# Fitting a helical minibinder to a nucleoside 2-deoxyribosyltransferase

A protein surface that mixes hydrocarbon, charged groups and exposed backbone sets a binder two competing tasks. It must cover the nonpolar parts closely, and it must supply new partners for any polar groups that it cuts off from water. Here the surface belongs to the nucleoside 2-deoxyribosyltransferase of a Candidatus Pacearchaeota archaeon, and the binder is a helical protein of 90 residues.

Target sequence: MKKLVYLAGPIEKCSDKEISQWRLECSNAFLENIITINPYRAESDSDSSETKKRILMKNYMDTKSCDLILAYLPKEINDRRPSYGTVFEIAWGYSLQKPVIIVSDDDEVHNHPLLATAGALFYNFTDAIDYINILLGEYQKTTATTKYEEIGTGLWPKVSEC

Starting binder: SREERREKGLERLRRIQARFREGAEEIGADPEKVKKIDALFSLGIERLEEQDPDEVPSLVTAFLRNVIRPAIIEELGEENFEILLFAMFR

The two are predicted to dock like this:
């Protein structure tokens, strides 16, 4: 069963690498049934207010349709303000009763009571990705490797044996 | 190295097991059911020690998803699984 994970994080005033690298790494680390939604789009006429309104509405509809929001809150990329888009997406997820997973490399985020209410706080991607894989992931049955075949043949202990 | 990778994966799984015990105690879960799941963690760790070191990190994730998740849901219920999963990773 496919599961949709929306990748919320800063885009404005970020390099292409800052926008894309963590999203690509997450997408590659998720199990095959987990499909990521990346709100970053190729550059268009971003100065048009009509284009910005369409992008915002599209992002809202994507958060509404997803199964989980993974939000990245890095230490200040802009030393003057946080990412408004990411905060909107966290708030939408909370309002829509979606699971929200927040990865922060900033201890100030850890102490903010609103974020602790809105989502589950993590301090590294490895733990957040493993959490999402365990919560939403499905082991796909393939003929690809013996390790998947061993899992499927009952290599693992069972609770009834304990 | 390959052995370091195995040890890191196993150490991580033991840490998750300890956090499971702590979280289960905090929610007042049935001690007999918690003991069964804890034993399942220990047996899984023993089997992972025998596996190819390069495969252990992915097998840890598979063990948690395919063995521990269904065991917690069956013994303690789905609401408790969500609470305990969060505790296991914090």
């Amino acid at each position: 069963m496919k599961k949709l994970v929306y990748l919320a994080g800063p885009i404005e005033k970020c390099s292409d690498k800052e926008i894309s690298q963590w999203r690509l790494e997450c997408s590659n680390a998720f199990l095959e049934n987990i499909i990521t939604i990346n709100p970053y789009r190729a550059e268009s006429d971003s100065d048009s207010s009509e284009t910005k309104k369409r992008i915002l509405m599209k992002n809202y509809m994507d958060t509404k349709s997803c199964d989980l929001i993974l939000a990245y809150l890095p230490k200040e990329i802009n030393d003057r303000r946080p990412s408004y888009g990411t905060v909107f997406e966290i708030a939408w997820g909370y309002s829509l009763q979606k699971p929200v997973i927040i990865v922060s490399d900033d201890d100030e985020v850890h102490n903010h009571p609103l974020l602790a209410t809105a989502g589950a706080l993590f301090y590294n991607f490895t733990d957040a990705i493993d959490y999402i894989n365990i919560l939403l992931g499905e082991y796909q049955k393939t003929t690809a490797t013996t390790k998947y075949e061993e899992i499927g043949t009952g290599l693992w202990p069972k609770v009834s044996e304990c | 190295s390959r052995e370091e990778r195995r040890e890191k994966g196993l150490e991580r799984l033991r840490r998750i097991q300890a956090r499971f015990r702590e979280g289960a105690e905090e929610i007042g879960a049935d001690p007999e059911k918690v003991k069964k799941i804890d034993a399942l963690f220990s047996l899984g760790i023993e089997r992972l020690e025998e596996q190819d070191p390069d495969e252990v990190p992915s097998l840890v994730t598979a063990f948690l998803r395919n063995v521990i998740r269904p065991a917690i849901i069956e013994e303690l219920g789905e609401e408790n699984f969500e609470i305990l999963l969060f505790a296991m990773f914090r």

Every structure described here, and every gain, loss or lack of change, is a computational estimate rather than a measurement. Each step makes substitutions in the best design so far, called the parent, and is judged against it.

## Step 1: F89K

Replacing phenylalanine with lysine in binder helix 4 has a negative predicted effect. A hydrophobic ring gives way to a flexible, charged chain, but neither design can be placed reliably on the target, so contacts cannot explain the result.

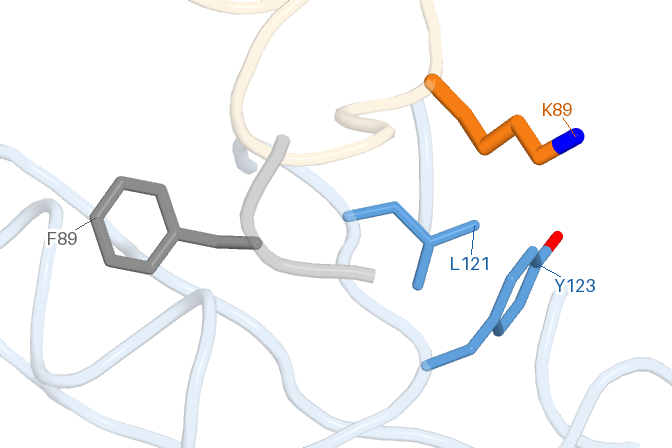
F89K near target L121 and Y123, with the old binder laid onto the new pose, the old side chain gray, the new one orange and target residues blue. Only one of the repeated predictions is pictured each time, with dashes for its possible hydrogen bonds; only those that persist from model to model count as bonds in the text.

## Step 2: R12W

The helix 1 substitution R12W scores below the parent. It trades a positive charge for a large aromatic ring, and the binding mode remains uncertain. The starting design is kept.

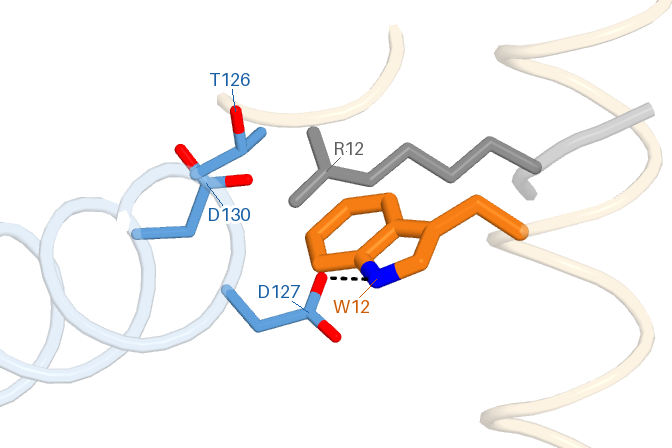
R12W with target T126, D127 and D130.

## Step 3: R65Y

With R65Y in helix 3, predicted binding is improved. The binder now adopts a well-defined pose, in which the tyrosine lies against target L31, I134 and Y148 and hydrogen bonds to the backbone of Y139. A ring with a polar tip plausibly suits this largely nonpolar patch better than a charged arginine. The variant becomes the parent.

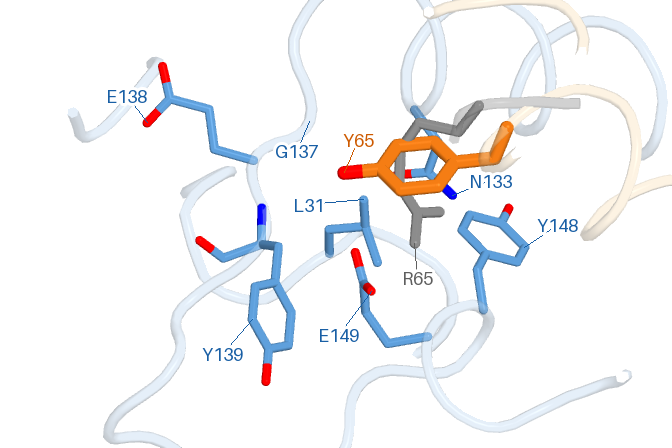
R65Y among target residues including L31, N133, Y139 and Y148.

## Step 4: L59F and V67I

Together, L59F and V67I in helix 3 reduce predicted binding. F59 keeps the leucine's contacts with target I151 and W156 and adds Y148, while I67 adds I151 to the valine's contact with W156. The binder shifts, however, and helix 2 rearranges its contacts, with binder L40 losing target K158. The extra bulk may displace the binder instead of filling a gap, though neither substitution is tested alone.

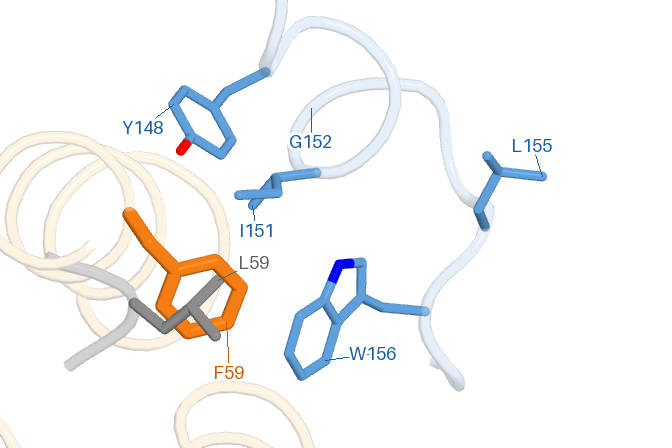
L59F beside target Y148, I151, L155 and W156.

## Step 5: G9L

The G9L variant, altered in helix 1, is predicted to bind more weakly. The glycine has no persistent contact with the target, yet with leucine the pose becomes uncertain. An indirect cause, such as crowding within the binder, is possible.

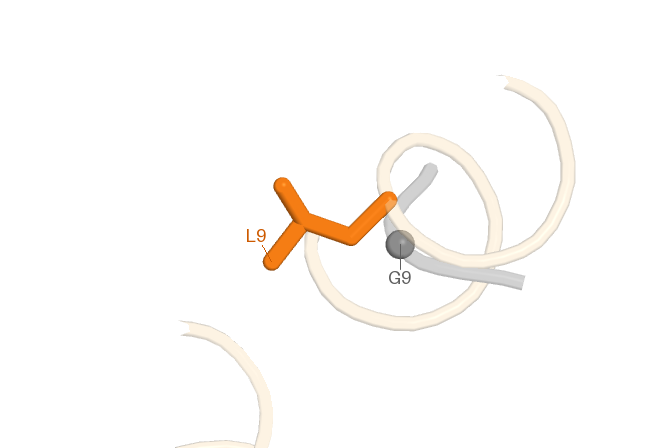
G9L, with no target residue close enough to be drawn.

## Step 6: R90Q

At the binder's C terminus, R90Q has a positive predicted effect. Whereas the arginine has no lasting partner, the glutamine hydrogen bonds to the backbone of target L121, in a strand, and neighbouring binder F89 gains contact with target D127. The new bond may help settle the end of the chain. Q90 is carried forward with Y65.

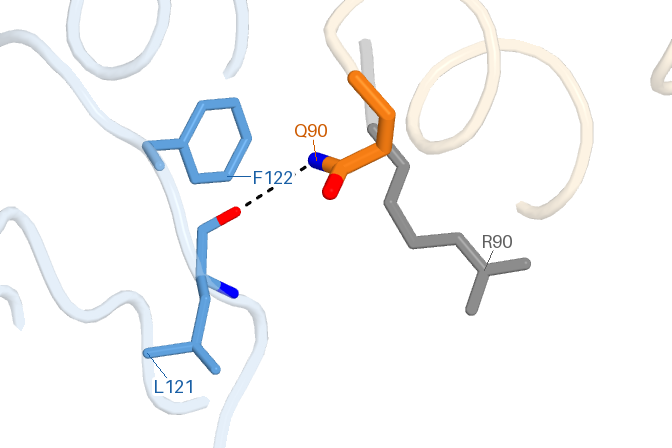
R90Q next to target L121 and F122.

## Step 7: L43F and A62E

Combining L43F in helix 2 with A62E in helix 3 gives a design that scores below the parent. L43 rests on target P157 and A62 on target Y148 and W156, but neither replacement holds a steady contact. Binder R47 also loses its packing on target L155 and P157 and its hydrogen bond to the W156 backbone. Loosening around this target loop probably explains the decline, which cannot be assigned to either substitution.

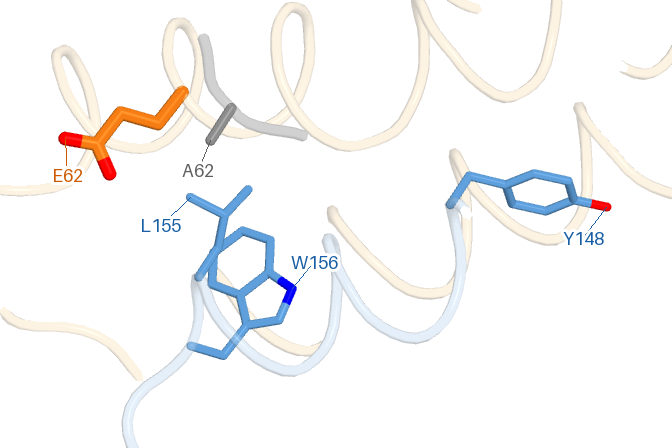
A62E with target Y148, L155 and W156.

## Step 8: F89A and Q90R

Predicted binding is greatly reduced by F89A and Q90R, at the end of the binder. F89 spans target F122, D127, D130, Y131 and I134, and Q90 bonds to the L121 backbone. In the variant the binder moves, both new residues meet target P99, and binder R12 loses its salt bridges to target D127 and D130. Restoring arginine undoes the favorable substitution of step 6, and removing the ring probably adds to the cost.

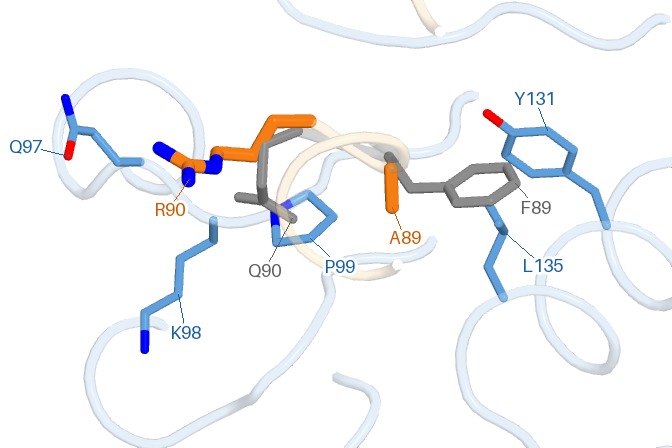
F89A and Q90R with target Q97, P99, Y131 and L135, the old binder laid onto the new pose.

## Step 9: V67L and L85W

V67L in helix 3 and L85W in helix 4 have a strongly negative predicted effect. In the parent, V67 touches target W156 and L85 nestles against target Y131, I134 and L135, whereas the variant has no dependable pose. Tryptophan may be too large for the leucine's place, although the change at position 67 could also contribute.

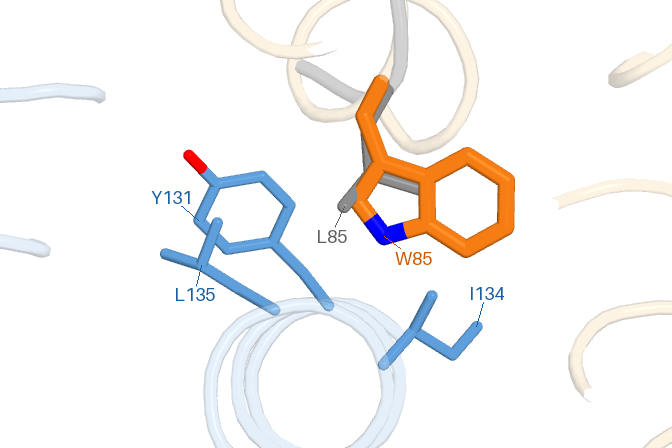
L85W with target Y131, I134 and L135, the variant laid onto the earlier design's pose.

## Step 10: A62E and F89L

The design carrying A62E in helix 3 and F89L in helix 4 is predicted to bind more tightly. Where alanine simply touches target Y148 and W156, glutamate lies against Y139, T145 and W156 and hydrogen bonds to T145 and W156. A carboxylate is well suited to hydroxyl and indole donors. L89 covers less than the phenylalanine, retaining target D130 and Y131, while binder R69 gains a hydrogen bond to the backbone of target G137.

The same glutamate finds no steady partner in step 7, so its behavior appears to depend on the accompanying substitution. The gain belongs to the pair, and both enter the parent.

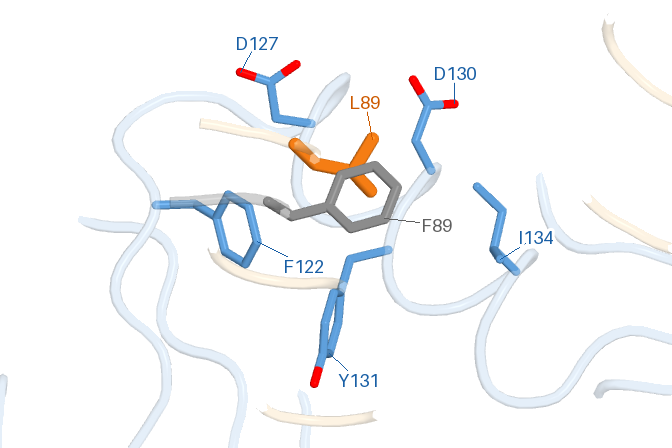
F89L with target F122, D127, D130, Y131 and I134.

## Step 11: T61S

T61S, in helix 3, scores far below the parent. Serine touches target Y139 just as threonine does, although binder F86 loses contact with target Y131. The local contacts do not explain why removing a methyl group costs so much.

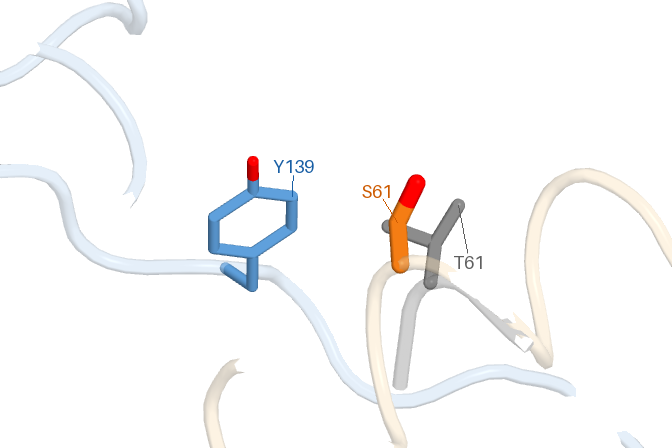
T61S beside target Y139.

## Step 12: L40W and Y65F

With L40W in helix 2 and Y65F in helix 3, the binder is predicted to bind much more weakly. F65 preserves the tyrosine's packing and adds target G137. W40 keeps target P157 and C162 but gives up the leucine's contacts with K158 and V159, and binder A39, L43 and L59 also lose contacts in that region. This suggests a poor fit for tryptophan, but a cost from the missing tyrosine hydroxyl cannot be excluded.

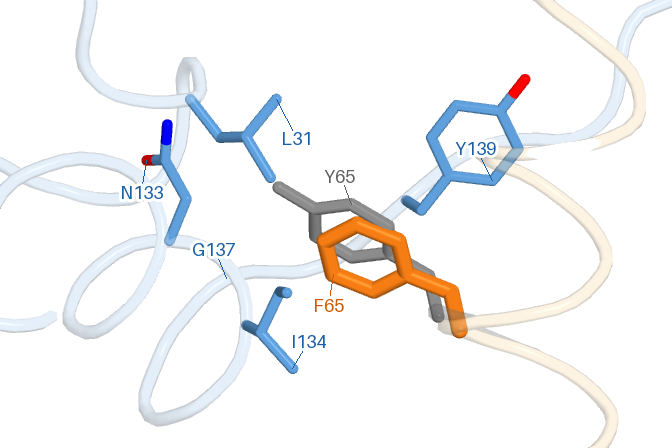
Y65F among target L31, N133, I134, G137 and Y139.

## Step 13: N66L

The predicted effect of N66L in helix 3 is strongly negative. The asparagine only grazes target Y139 and K141, and leucine packs more fully on Y139. Next door, however, binder Y65 loses target L31 and N133 and engages G137 instead. A closer contact at one position may thus come at the expense of its neighbour's fit.

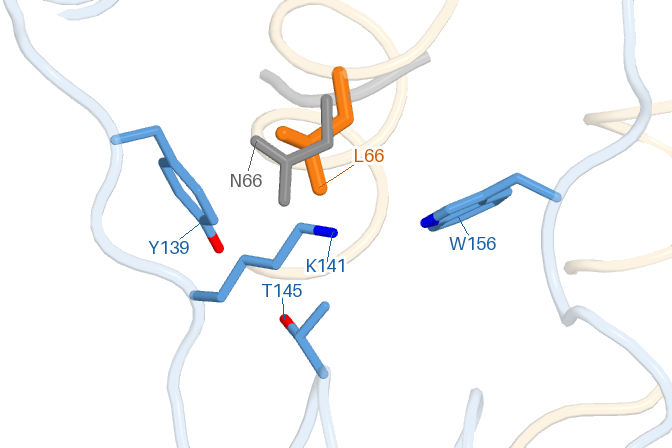
N66L with target Y139, K141, T145 and W156.

## Step 14: F81Y

Adding a hydroxyl through F81Y, in helix 4, sharply reduces predicted binding. The phenylalanine lies against target L135, and with tyrosine the binder can no longer be placed with confidence. Burying a polar group without a partner is one plausible cause.

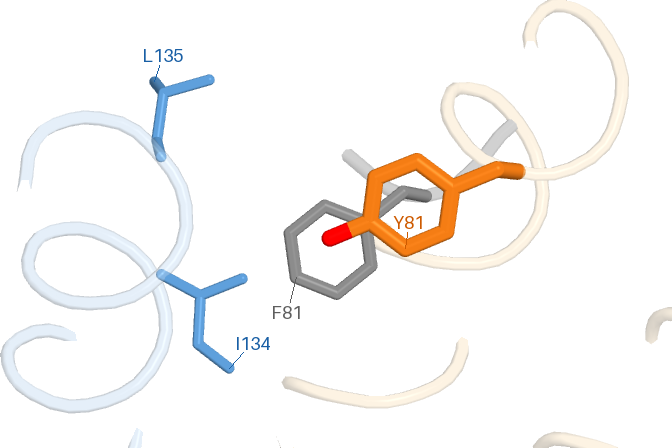
F81Y near target I134 and L135.

## Step 15: E62R

The charge reversal E62R in helix 3 scores far below the parent. Arginine stays on target Y139 and forms a salt bridge with E149, but forfeits the hydrogen bonds to T145 and W156. Binder Y65 also loses target L31 and N133. The arginine side chain cannot replace glutamate as an acceptor, and the new ion pair apparently does not compensate.

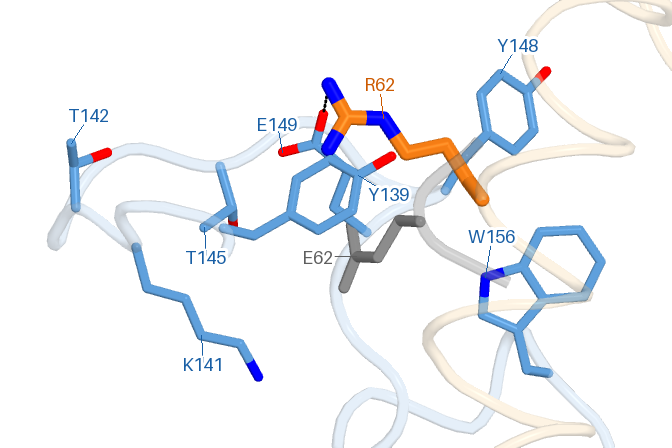
E62R among target residues including Y139, T145, E149 and W156.

## Step 16: L48R

After L48R in helix 2, predicted binding is essentially unchanged. The leucine packs against target W156, which the arginine only brushes. Gains elsewhere, such as binder L64 on target I134, may offset losses such as binder L59 on target W156. The parent keeps its leucine.

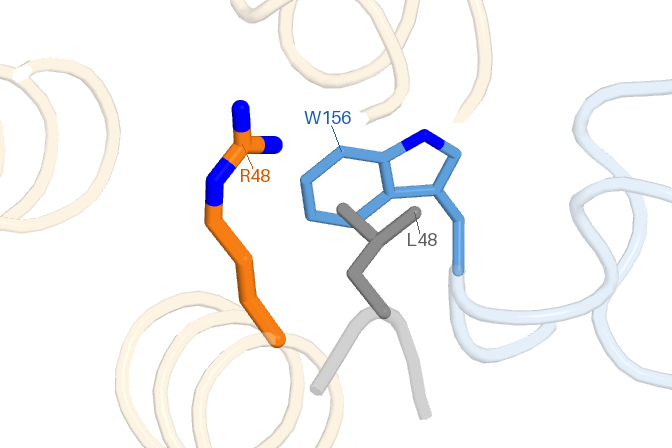
L48R beside target W156.

## Step 17: F86H

F86H in helix 4 improves predicted binding. Histidine retains the phenylalanine's packing against target A120, F122 and Y131, and replaces a packing contact with L121 by a hydrogen bond to its backbone. A flat ring containing nitrogen seems to suit a place where aromatic side chains adjoin accessible strand backbone. H86 joins the parent.

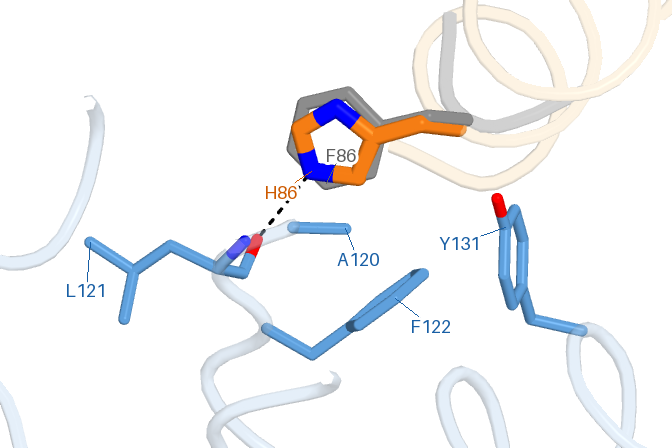
F86H with target A120, L121, F122 and Y131.

## Step 18: E82L

The helix 4 variant E82L is predicted to bind far more weakly, and the parent stands. Both residues touch target L135 and make a backbone hydrogen bond to target Y131, so the contacts leave the loss unexplained. Glutamate may contribute through its charge or its compatibility with water.

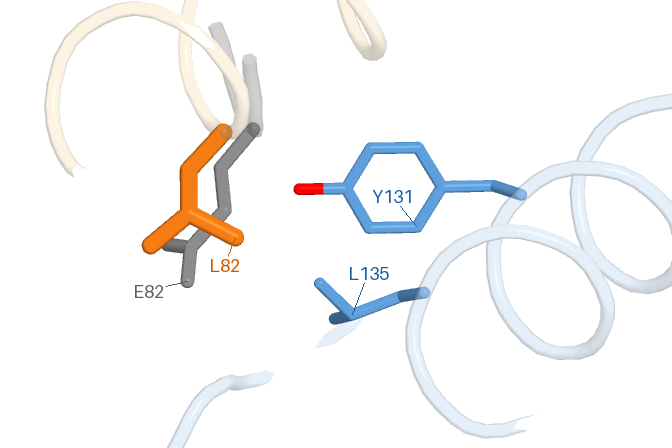
E82L near target Y131 and L135.

## The resulting design

The best design is that of step 17, which carries A62E, R65Y, F86H, F89L and R90Q. It scores far above the starting binder, and its interface is predicted with confidence.

Final binder: SREERREKGLERLRRIQARFREGAEEIGADPEKVKKIDALFSLGIERLEEQDPDEVPSLVTEFLYNVIRPAIIEELGEENFEILLHAMLQ

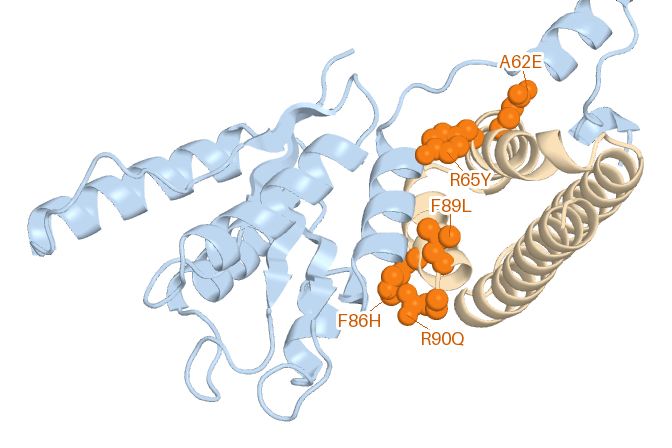
The whole final complex, with the target pale blue, the binder pale orange and the side chains that differ from the start as orange spheres.

## What the target asks of a binder

Against the target helix bearing Y131, I134 and L135, the predictions favor hydrophobic packing from binder F81, L85 and L89, with Y65 reaching from target I134 to L31 and Y139. Around target W156 to C162, they favor mostly aliphatic side chains such as binder L40, L43, L59 and V67. Position 48 is more permissive and tolerates arginine.

Polar groups are favored where they meet a specific partner. Binder position 62 suits an acceptor, glutamate, which in the final model bonds to target T142, T145 and W156. Position 86 suits a polar ring that reaches the target L121 backbone, a role Q90 no longer plays in that model. Binder R47 and R69 also bond to target backbone, and R12 pairs with target D130.

The predictions disfavor a positive charge at binder position 62, a hydroxyl on F81, serine in place of T61, and leucine in place of N66 or E82. Larger aromatic residues at positions 40, 43, 59 and 85 also look unfavorable, as does alanine at 89, although each appears only in a paired substitution. Overall, the models favor keeping the nonpolar side chains close to their present size and adding hydrogen bonds that preserve that packing.